The target is a DUF192 domain-containing protein from the Parcubacteria group: MKKILFLILLMSLTACTTADKNFVDINNKRIQVEVVDTAEAQYRGLSNRENLCQDCGMLFVFGDKQMRTFVMRDMKFSLDIIWIDEDKIIKIDKSLLPEGPDPINKYSSKEPVDYVLEVEAGFADKNNIKIGDEVNF

The starting binder is a nanobody: QVQLVESGGGLVQAGGSLRLSCAASGSNFILATMGWYRQAPGKQRELVATINGVRRTNYADSVKGRFTISRDNAKNTVYLQMNSLKPEDTAVYYCRHSYKVNGETLDYWGQGTQVTVSS

Folding the sequences together gives this model.
């Protein structure tokens, strides 16, 4: 009886699964992404977060292609913004500085996009991510 | 590893409706291209509908206006609403999860659910 109870407890511990994860690959670099696809989550973005984990990002998913404008509202760290049309990087804004609740700097895709990837500042340079690179998903 | 379980098939009279569900487990559901394919006896498997991560859809001509694909990312589930069913819609319907990794497409398929449309 005690050995059977111990095995059941071990099976319960091994049954703890991590939440389903999403990732994208760019230049053979895997980026774990938090996906935001609602207006509320997209407005909040990474505001008030202390940091991103290593090789992590936030992927904004839009139902239509439009020119998009992003700001650094209530940020606590710097970002790179990677602008994506379908599966191609069309623009990269690097090392954007944090701003408070009333940001004055605006960053535009300049072209219609359907995805935006936010990563920690310096990530694009560190991983040799460039305009024209393919985003795999 | 991705696993797909279809449900919602059955017998229905012509002109009727069915809603198929495909519950997905594993990674990358939100960003994957999800799809429905069907195979009638003696025929090749054919595309019915797809929906990608930005909810952009594509339909086979034979089902346009009658079928609607949708996804519920909170439930990791893709749906096929089938209206105005015809006997020629009779087939096994398969869910597909398609995701690109380092330039290669990885495909996962469900076991299928039977749809039978009687006249």
């Amino acid at each position: 009886m005690k050995k059977i109870l111990f095995l059941i407890l071990l099976m319960s511990l091994t049954a703890c699964t991590t939440a389903d994860k999403n990732f994208v690959d760019i230049n053979n670099k895997r980026i774990q992404v938090e996906v935001v696809d609602t207006a509320e989550a997209q407005y909040r973005g990474l505001s008030n977060r202390e940091n991103l984990c290593q090789d992590c990002g936030m992927l904004f998913v839009f139902g239509d292609k439009q020119m998009r404008t992003f700001v650094m509202r209530d940020m606590k760290f710097s970002l790179d913004i990677i602008w994506i049309d379908e599966d191609k990087i069309i623009k990269i804004d690097k090392s954007l500085l944090p701003e408070g609740p009333d940001p004055i700097n605006k960053y535009s895709s300049k072209e219609p996009v359907d995805y935006v990837l936010e990563v920690e500042a310096g990530f694009a340079d560190k991983n040799n991510i460039k305009i024209g690179d393919e985003v795999n998903f | 590893q991705v696993q797909l379980v279809e449900s919602g098939g059955g017998l229905v009279q012509a002109g009727g409706s069915l809603r198929l569900s495909c519950a997905a487990s594993g990674s990358n559901f939100i960003l994957a291209t999800m799809g429905w394919y069907r195979q009638a006896p003696g025929k090749q498997r054919e595309l019915v509908a797809t929906i990608n991560g930005v909810r952009r859809t594509n339909y086979a001509d034979s089902v346009k206006g009658r079928f609607t694909i949708s996804r519920d990312n909170a439930k990791n589930t893709v749906y096929l609403q089938m209206n105005s069913l015809k006997p020629e819609d009779t087939a096994v319907y398969y869910c597909r999860h398609s995701y690109k990794v380092n330039g290669e497409t990885l495909d996962y398929w469900g076991q299928g659910t039977q749809v039978t449309v009687s006249s």

Residues are numbered sequentially along each chain, not by an antibody scheme. The site on the target combines hydrophobic strand residues with neighbouring loops and several acidic side chains. The binder's CDR1 loop lies against target Phe23, Val35, Leu59 and Phe137, CDR2 meets Asp37, Asp114 and Tyr115, and CDR3 reaches Glu134 and Asn136.

Every structure and effect here is computed rather than measured, with outcomes drawn from comparing predicted interfaces. Each mutant is built on the best design so far, called the template, and judged against it.

## Mutant 1: M34L

Binder Met34, in CDR1, has no lasting contact with the target. M34L is predicted to be harmless, leaving the design about level. Leucine also stays clear of the target, which probably explains the indifference, and the edit is not kept.

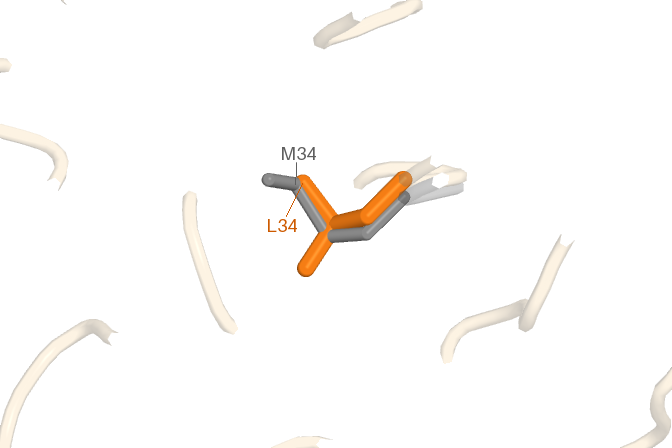
M34L, with the old side chain gray and the new one orange; target residues, blue in other close-ups, are too distant to appear. Each close-up shows one of several predicted models, with close polar atoms joined by dashes; only those that persist from model to model count as bonds in the text.

## Mutant 2: I30M+Y99I

Binder Ile30 rests on target Val35, while Tyr99 lies against target Phe23 and Phe137 and hydrogen-bonds to the Phe23 backbone. The pair is predicted to be very harmful, and no reliable complex emerges. Isoleucine lacks tyrosine's ring and hydroxyl, a plausible cause, though neither edit is tested alone.

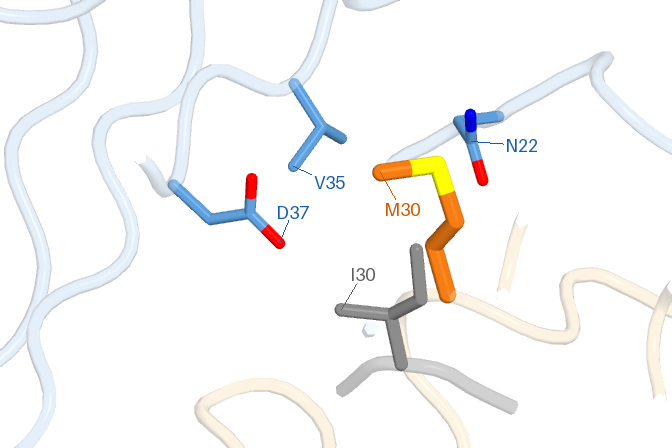
I30M beside target Asn22, Val35 and Asp37.

## Mutant 3: N28Q+I30M+G53S

Binder Asn28 pairs backbones with target Lys21, and both touches Phe23 and bonds to its backbone. Ile30 sits on target Val35, and Gly53 grazes target Val61 and Tyr115. Together the edits are predicted to be helpful, and this mutant becomes the template.

Gln28 preserves the asparagine's contacts. Met30 keeps Val35 and adds a hydrogen bond from its backbone to target Asn22, while Ser53 bonds to Tyr115. Elsewhere, binder Leu31 now meets Asn22, and binder Asn102 bonds to target Asn28. The added polar contacts probably explain the gain, but no single edit can claim it.

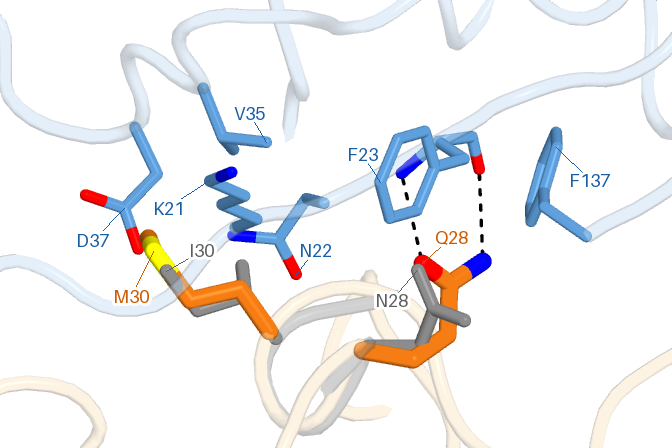
N28Q+I30M among target Lys21, Asn22, Phe23 and Val35.

## Mutant 4: L31A+Y99Q+V101I

Binder Leu31 nestles among target Asn22, Val35, Leu59 and Phe137. Tyr99 now only brushes that Phe137, and Val101 skims target Asp25, Arg30 and Asn136. This combination is predicted to be severely harmful, leaving the binder's placement uncertain. Alanine probably cannot cover the hydrophobic patch as leucine does, although the other edits may contribute.

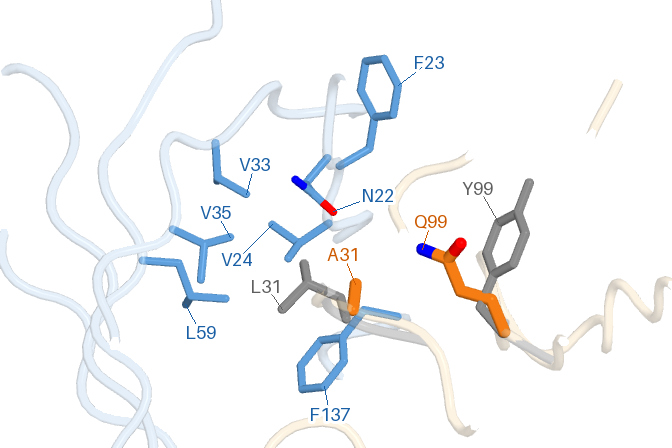
L31A+Y99Q laid onto the template's pose, near target Phe23, Val35, Leu59 and Phe137.

## Mutant 5: S53T+N102Y

Binder Ser53 hydrogen-bonds to target Tyr115, and Asn102 both touches and bonds to target Asn28. Replacing them is predicted to be strongly harmful. With no dependable pose, the reason is a guess: threonine's extra methyl or tyrosine's large ring may disturb a bond suited to a smaller residue.

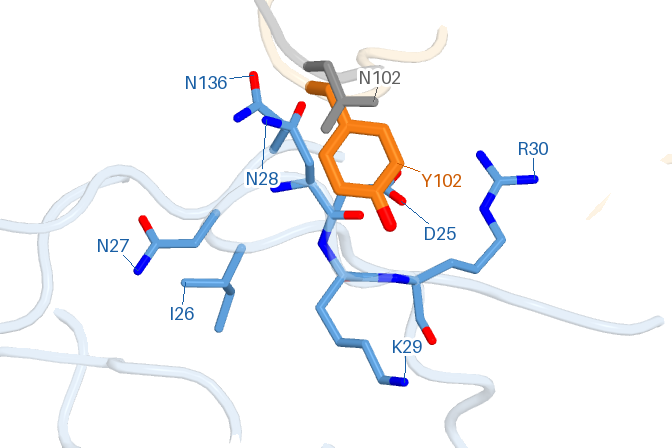
N102Y laid onto the template's pose, near target Asp25, Asn28 and Asn136.

## Mutant 6: S53D+R55Y+N102V

These edits again change the binder's partners for target Tyr115 and Asn28, along with Arg55, which forms a salt bridge with target Asp37. The set is predicted to be highly harmful and yields no convincing complex. Tyrosine cannot form the bridge, valine's side chain cannot hydrogen-bond, and aspartate brings negative charge toward an acidic region. Any of these could matter.

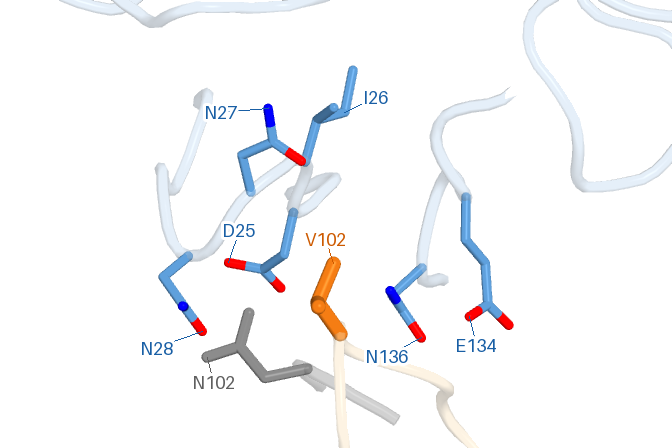
N102V laid onto the template's pose, near target Asn28, Glu134 and Asn136.

## Mutant 7: V54A

Binder Val54, in CDR2, leans on target Tyr115. Trimming it to alanine is predicted to be helpful, and V54A joins the template. Ala54 makes only light contact with target Val61, Phe62, Gly63 and Tyr115. No new bond accounts for the gain; perhaps a lone methyl group fits this surface more comfortably than branched valine.

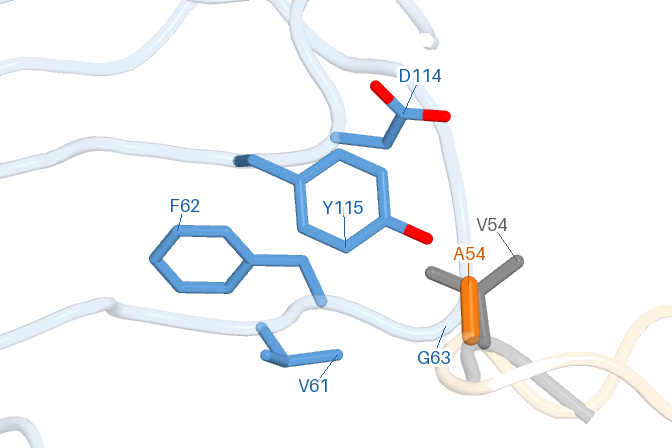
V54A beside target Val61, Phe62, Gly63 and Tyr115.

## Mutant 8: G26M+L31Y

Binder Gly26 just reaches target Ala19 and Asp20, and Leu31 covers the patch around target Val35 and Leu59. Enlarging both is predicted to be very harmful, with no trustworthy pose. Tyrosine may be too bulky and polar for the patch, or methionine may upset the start of CDR1.

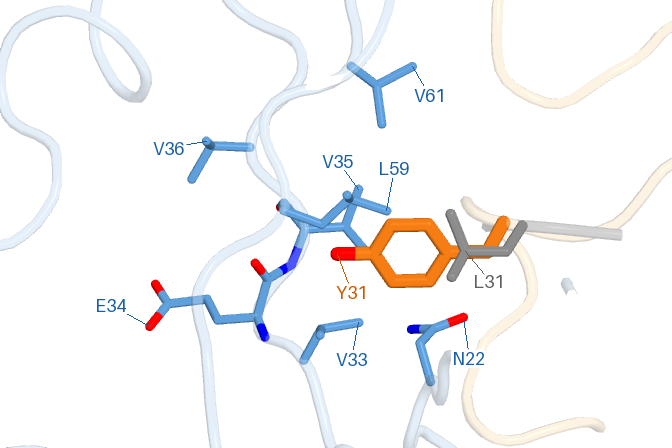
L31Y laid onto the template's pose, near target Asn22, Val35 and Leu59.

## Mutant 9: N52D+Y99F+G103T

Binder Asn52 and Tyr99 lightly touch target Tyr115 and Phe137, respectively, and the Gly103 backbone bonds to target Asn136. The mutant is predicted to be severely harmful and cannot be placed reliably. Threonine might restrict a backbone shape that glycine allows, but the added charge and lost hydroxyl are also candidates.

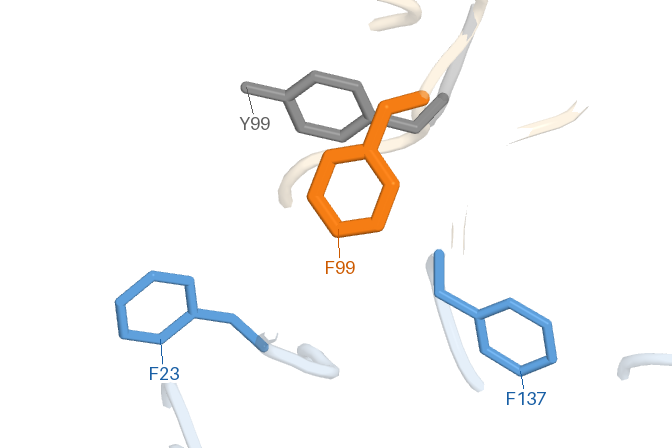
Y99F laid onto the template's pose, near target Phe23 and Phe137.

## Mutant 10: S27I+V101A

Binder Ser27 grazes target Thr18, Ala19 and Lys21, while Val101 brushes target Asp25, Arg30 and Asn136. These edits are predicted to be strongly harmful.

Ile27 finds no stable partner, Ala101 skims target Asp25 and Asn28, and the binder shifts. Its Gln28 and Met30 lose their backbone bonds to target Lys21 and Asn22, and Arg55 loses target Asp37. New links, including binder Asn52 to target Asp114 and binder Arg56 to target Asp85, apparently fail to compensate.

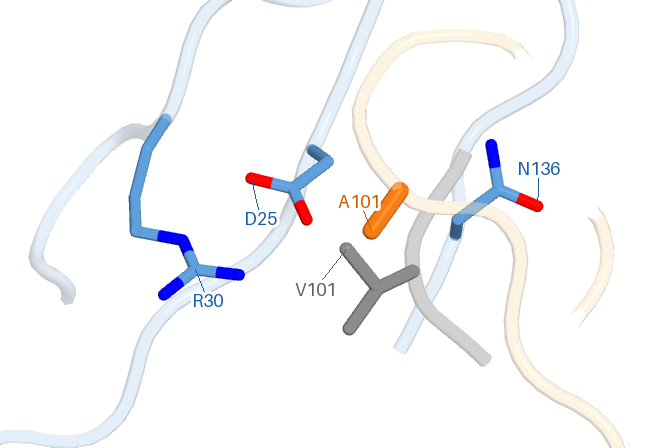
V101A beside target Asp25, Arg30 and Asn136.

## Mutant 11: Q28Y+S53I

Binder Gln28 bonds to the backbones of target Lys21 and Phe23, and Ser53 to target Tyr115. The double edit is predicted to be highly harmful, and no credible arrangement results. Isoleucine has no hydroxyl to offer, and a rigid tyrosine may not reproduce glutamine's bonding geometry.

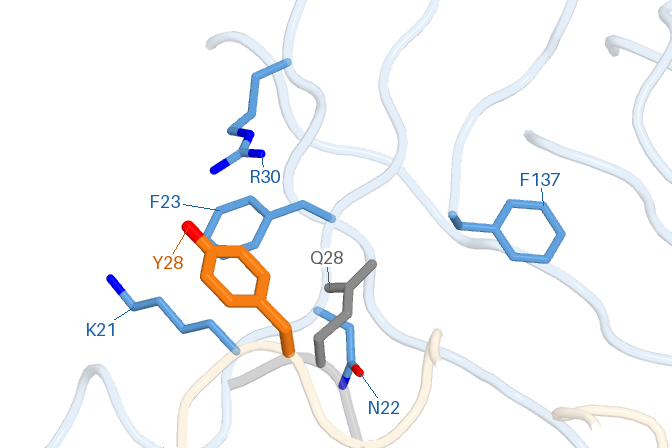
Q28Y laid onto the template's pose, near target Lys21, Asn22 and Phe23.

## Mutant 12: S27I

Here binder Ser27, at the fringe of target Thr18, Ala19 and Lys21, changes alone. S27I is predicted to be very harmful.

Ile27 again holds no contact, and the binder moves, losing the same links to target Lys21, Asn22 and Asp37 while CDR2 gains contacts with target Asp114 and Tyr115. This edit is therefore enough to cause damage like that in mutant 10. A branched hydrophobic residue probably disturbs how CDR1 presents its backbone.

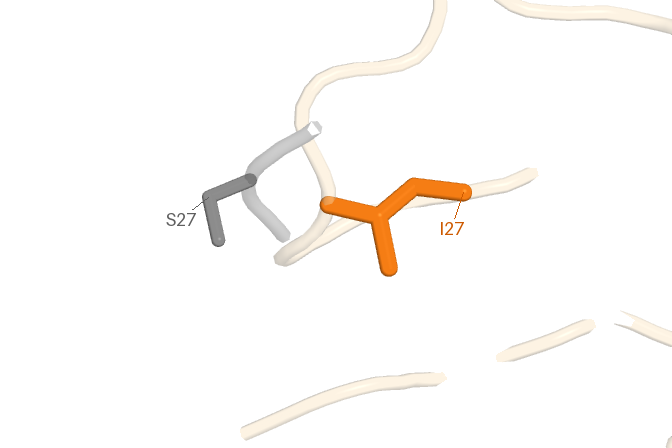
S27I, with the old binder laid onto the new pose and no target residue near enough to draw.

## Mutant 13: V101I

Binder Val101 sits loosely by target Asp25, Arg30 and Asn136. Lengthening it to isoleucine is predicted to be harmful. Ile101 presses against Arg30, and the backbone of binder Asn102 gains a bond to Asp25. These contacts do not explain the loss, a reminder that more contact need not mean a better design.

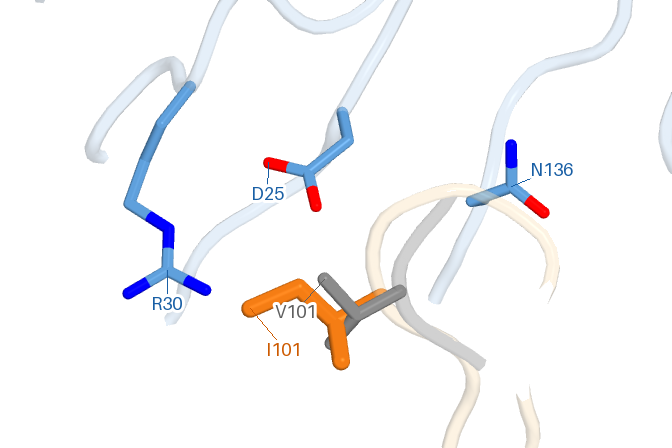
V101I beside target Asp25, Arg30 and Asn136.

## Mutant 14: M30G+N58K

Binder Met30 lies on target Asn22 and Val35 and bonds to Asn22 through its backbone, whereas Asn58 has no regular target partner. The pair is predicted to be severely harmful, with no well-defined complex. Glycine removes the side-chain packing and may loosen CDR1, making M30G the likelier cause.

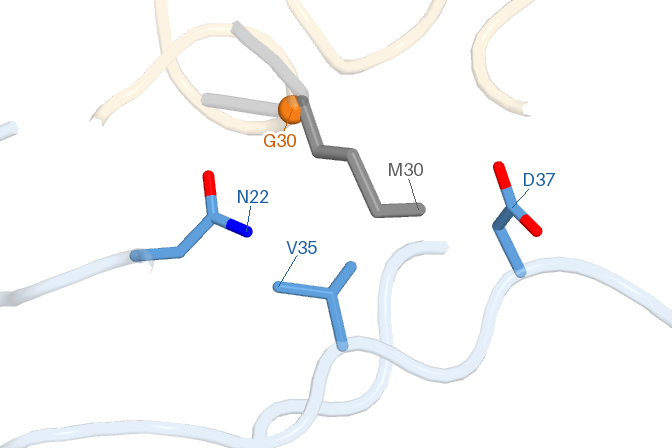
M30G laid onto the template's pose, near target Asn22, Val35 and Asp37.

## Mutant 15: L31F+A54S

Binder Leu31 contacts target Asn22, Val35, Leu59 and Phe137, and Ala54 skims the surface around target Phe62 and Tyr115. Changing both is predicted to be strongly harmful, and the pose becomes unreliable. Phenylalanine remains hydrophobic, so shape may matter at position 31, though serine's polarity could also be responsible.

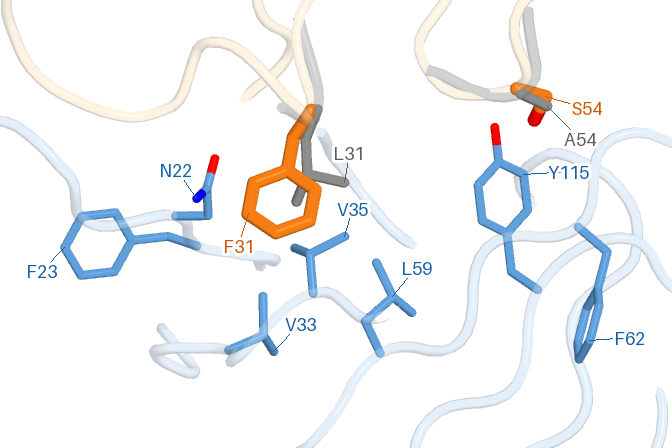
L31F+A54S laid onto the template's pose, near target Val35, Leu59, Phe62 and Tyr115.

## Mutant 16: G26F

Binder Gly26 makes only glancing contact with target Ala19 and Asp20. Phenylalanine here is predicted to be very harmful.

The ring finds no steady partner, and the backbone bonds to target Lys21 and Asn22 vanish along with the bridge to Asp37. Binder Arg56 gains target Glu86, and Tyr99 gains target Phe23 and Asp25, apparently without making up the loss. As at position 27, bulk seems to disrupt bonds made further along CDR1.

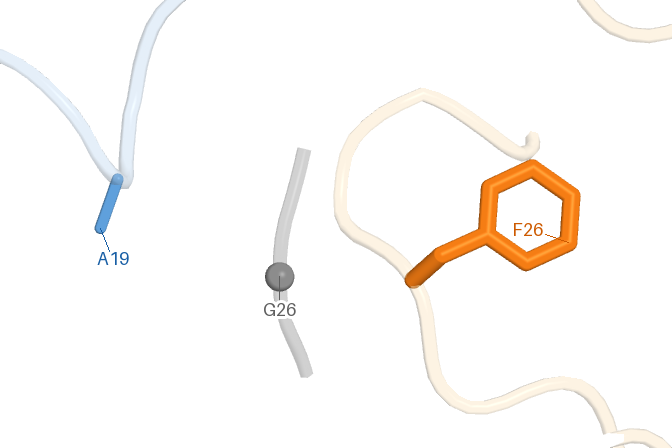
G26F beside target Ala19.

## Mutant 17: N58K+L106V

Neither binder Asn58, in CDR2, nor Leu106, in CDR3, touches the target consistently. The edits are predicted to be helpful, and both are kept. The new residues also lack steady contacts, so the gain has no direct explanation, though lysine's charge might suit the acidic site. Its tolerance here points further toward M30G as the problem in mutant 14.

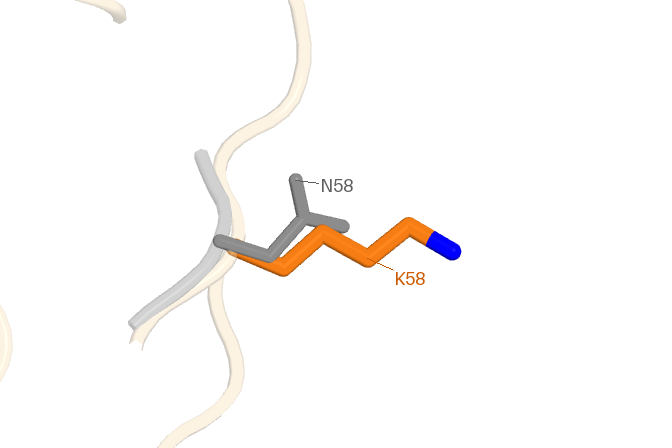
N58K, with no target residue near enough to draw.

## The resulting design

The best design carries N28Q+I30M+G53S+V54A+N58K+L106V and is predicted to be far better than the start, with a confidently modelled interface: QVQLVESGGGLVQAGGSLRLSCAASGSQFMLATMGWYRQAPGKQRELVATINSARRTKYADSVKGRFTISRDNAKNTVYLQMNSLKPEDTAVYYCRHSYKVNGETVDYWGQGTQVTVSS

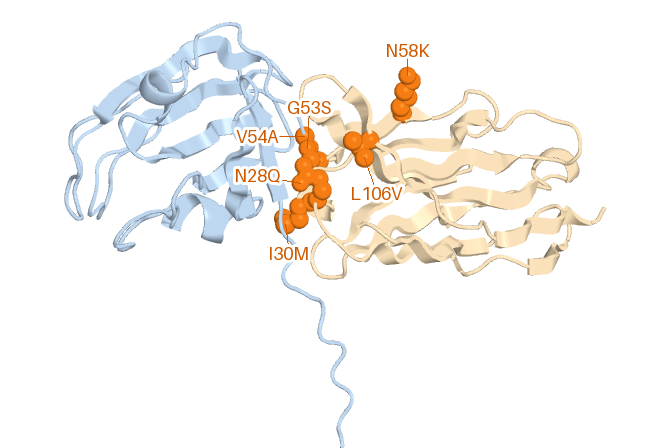
The whole final complex, with the target pale blue, the binder pale orange and side chains that differ from the start as orange spheres.

## What this target wants

The predictions favor a CDR1 that bonds to target Lys21, Asn22 and Phe23 through Gln28 and Met30, with Met30 on target Val35 and aliphatic Leu31 covering target Val35, Leu59 and Phe137. In CDR2 they favor a small hydroxyl side chain at 53 for target Tyr115, alanine over valine at 54, and arginines at 55 and 56 for target Asp37 and Asp114. In CDR3, the Asn102 amide and Gly103 backbone serve target Asn28 and Asn136.

The clearest things to avoid are bulky hydrophobic residues at binder positions 26 and 27 and isoleucine at 101. Every mutant that replaces Leu31, Ser53, Tyr99 or Asn102 also fares much worse, but always alongside other edits, so keeping those residues is a precaution.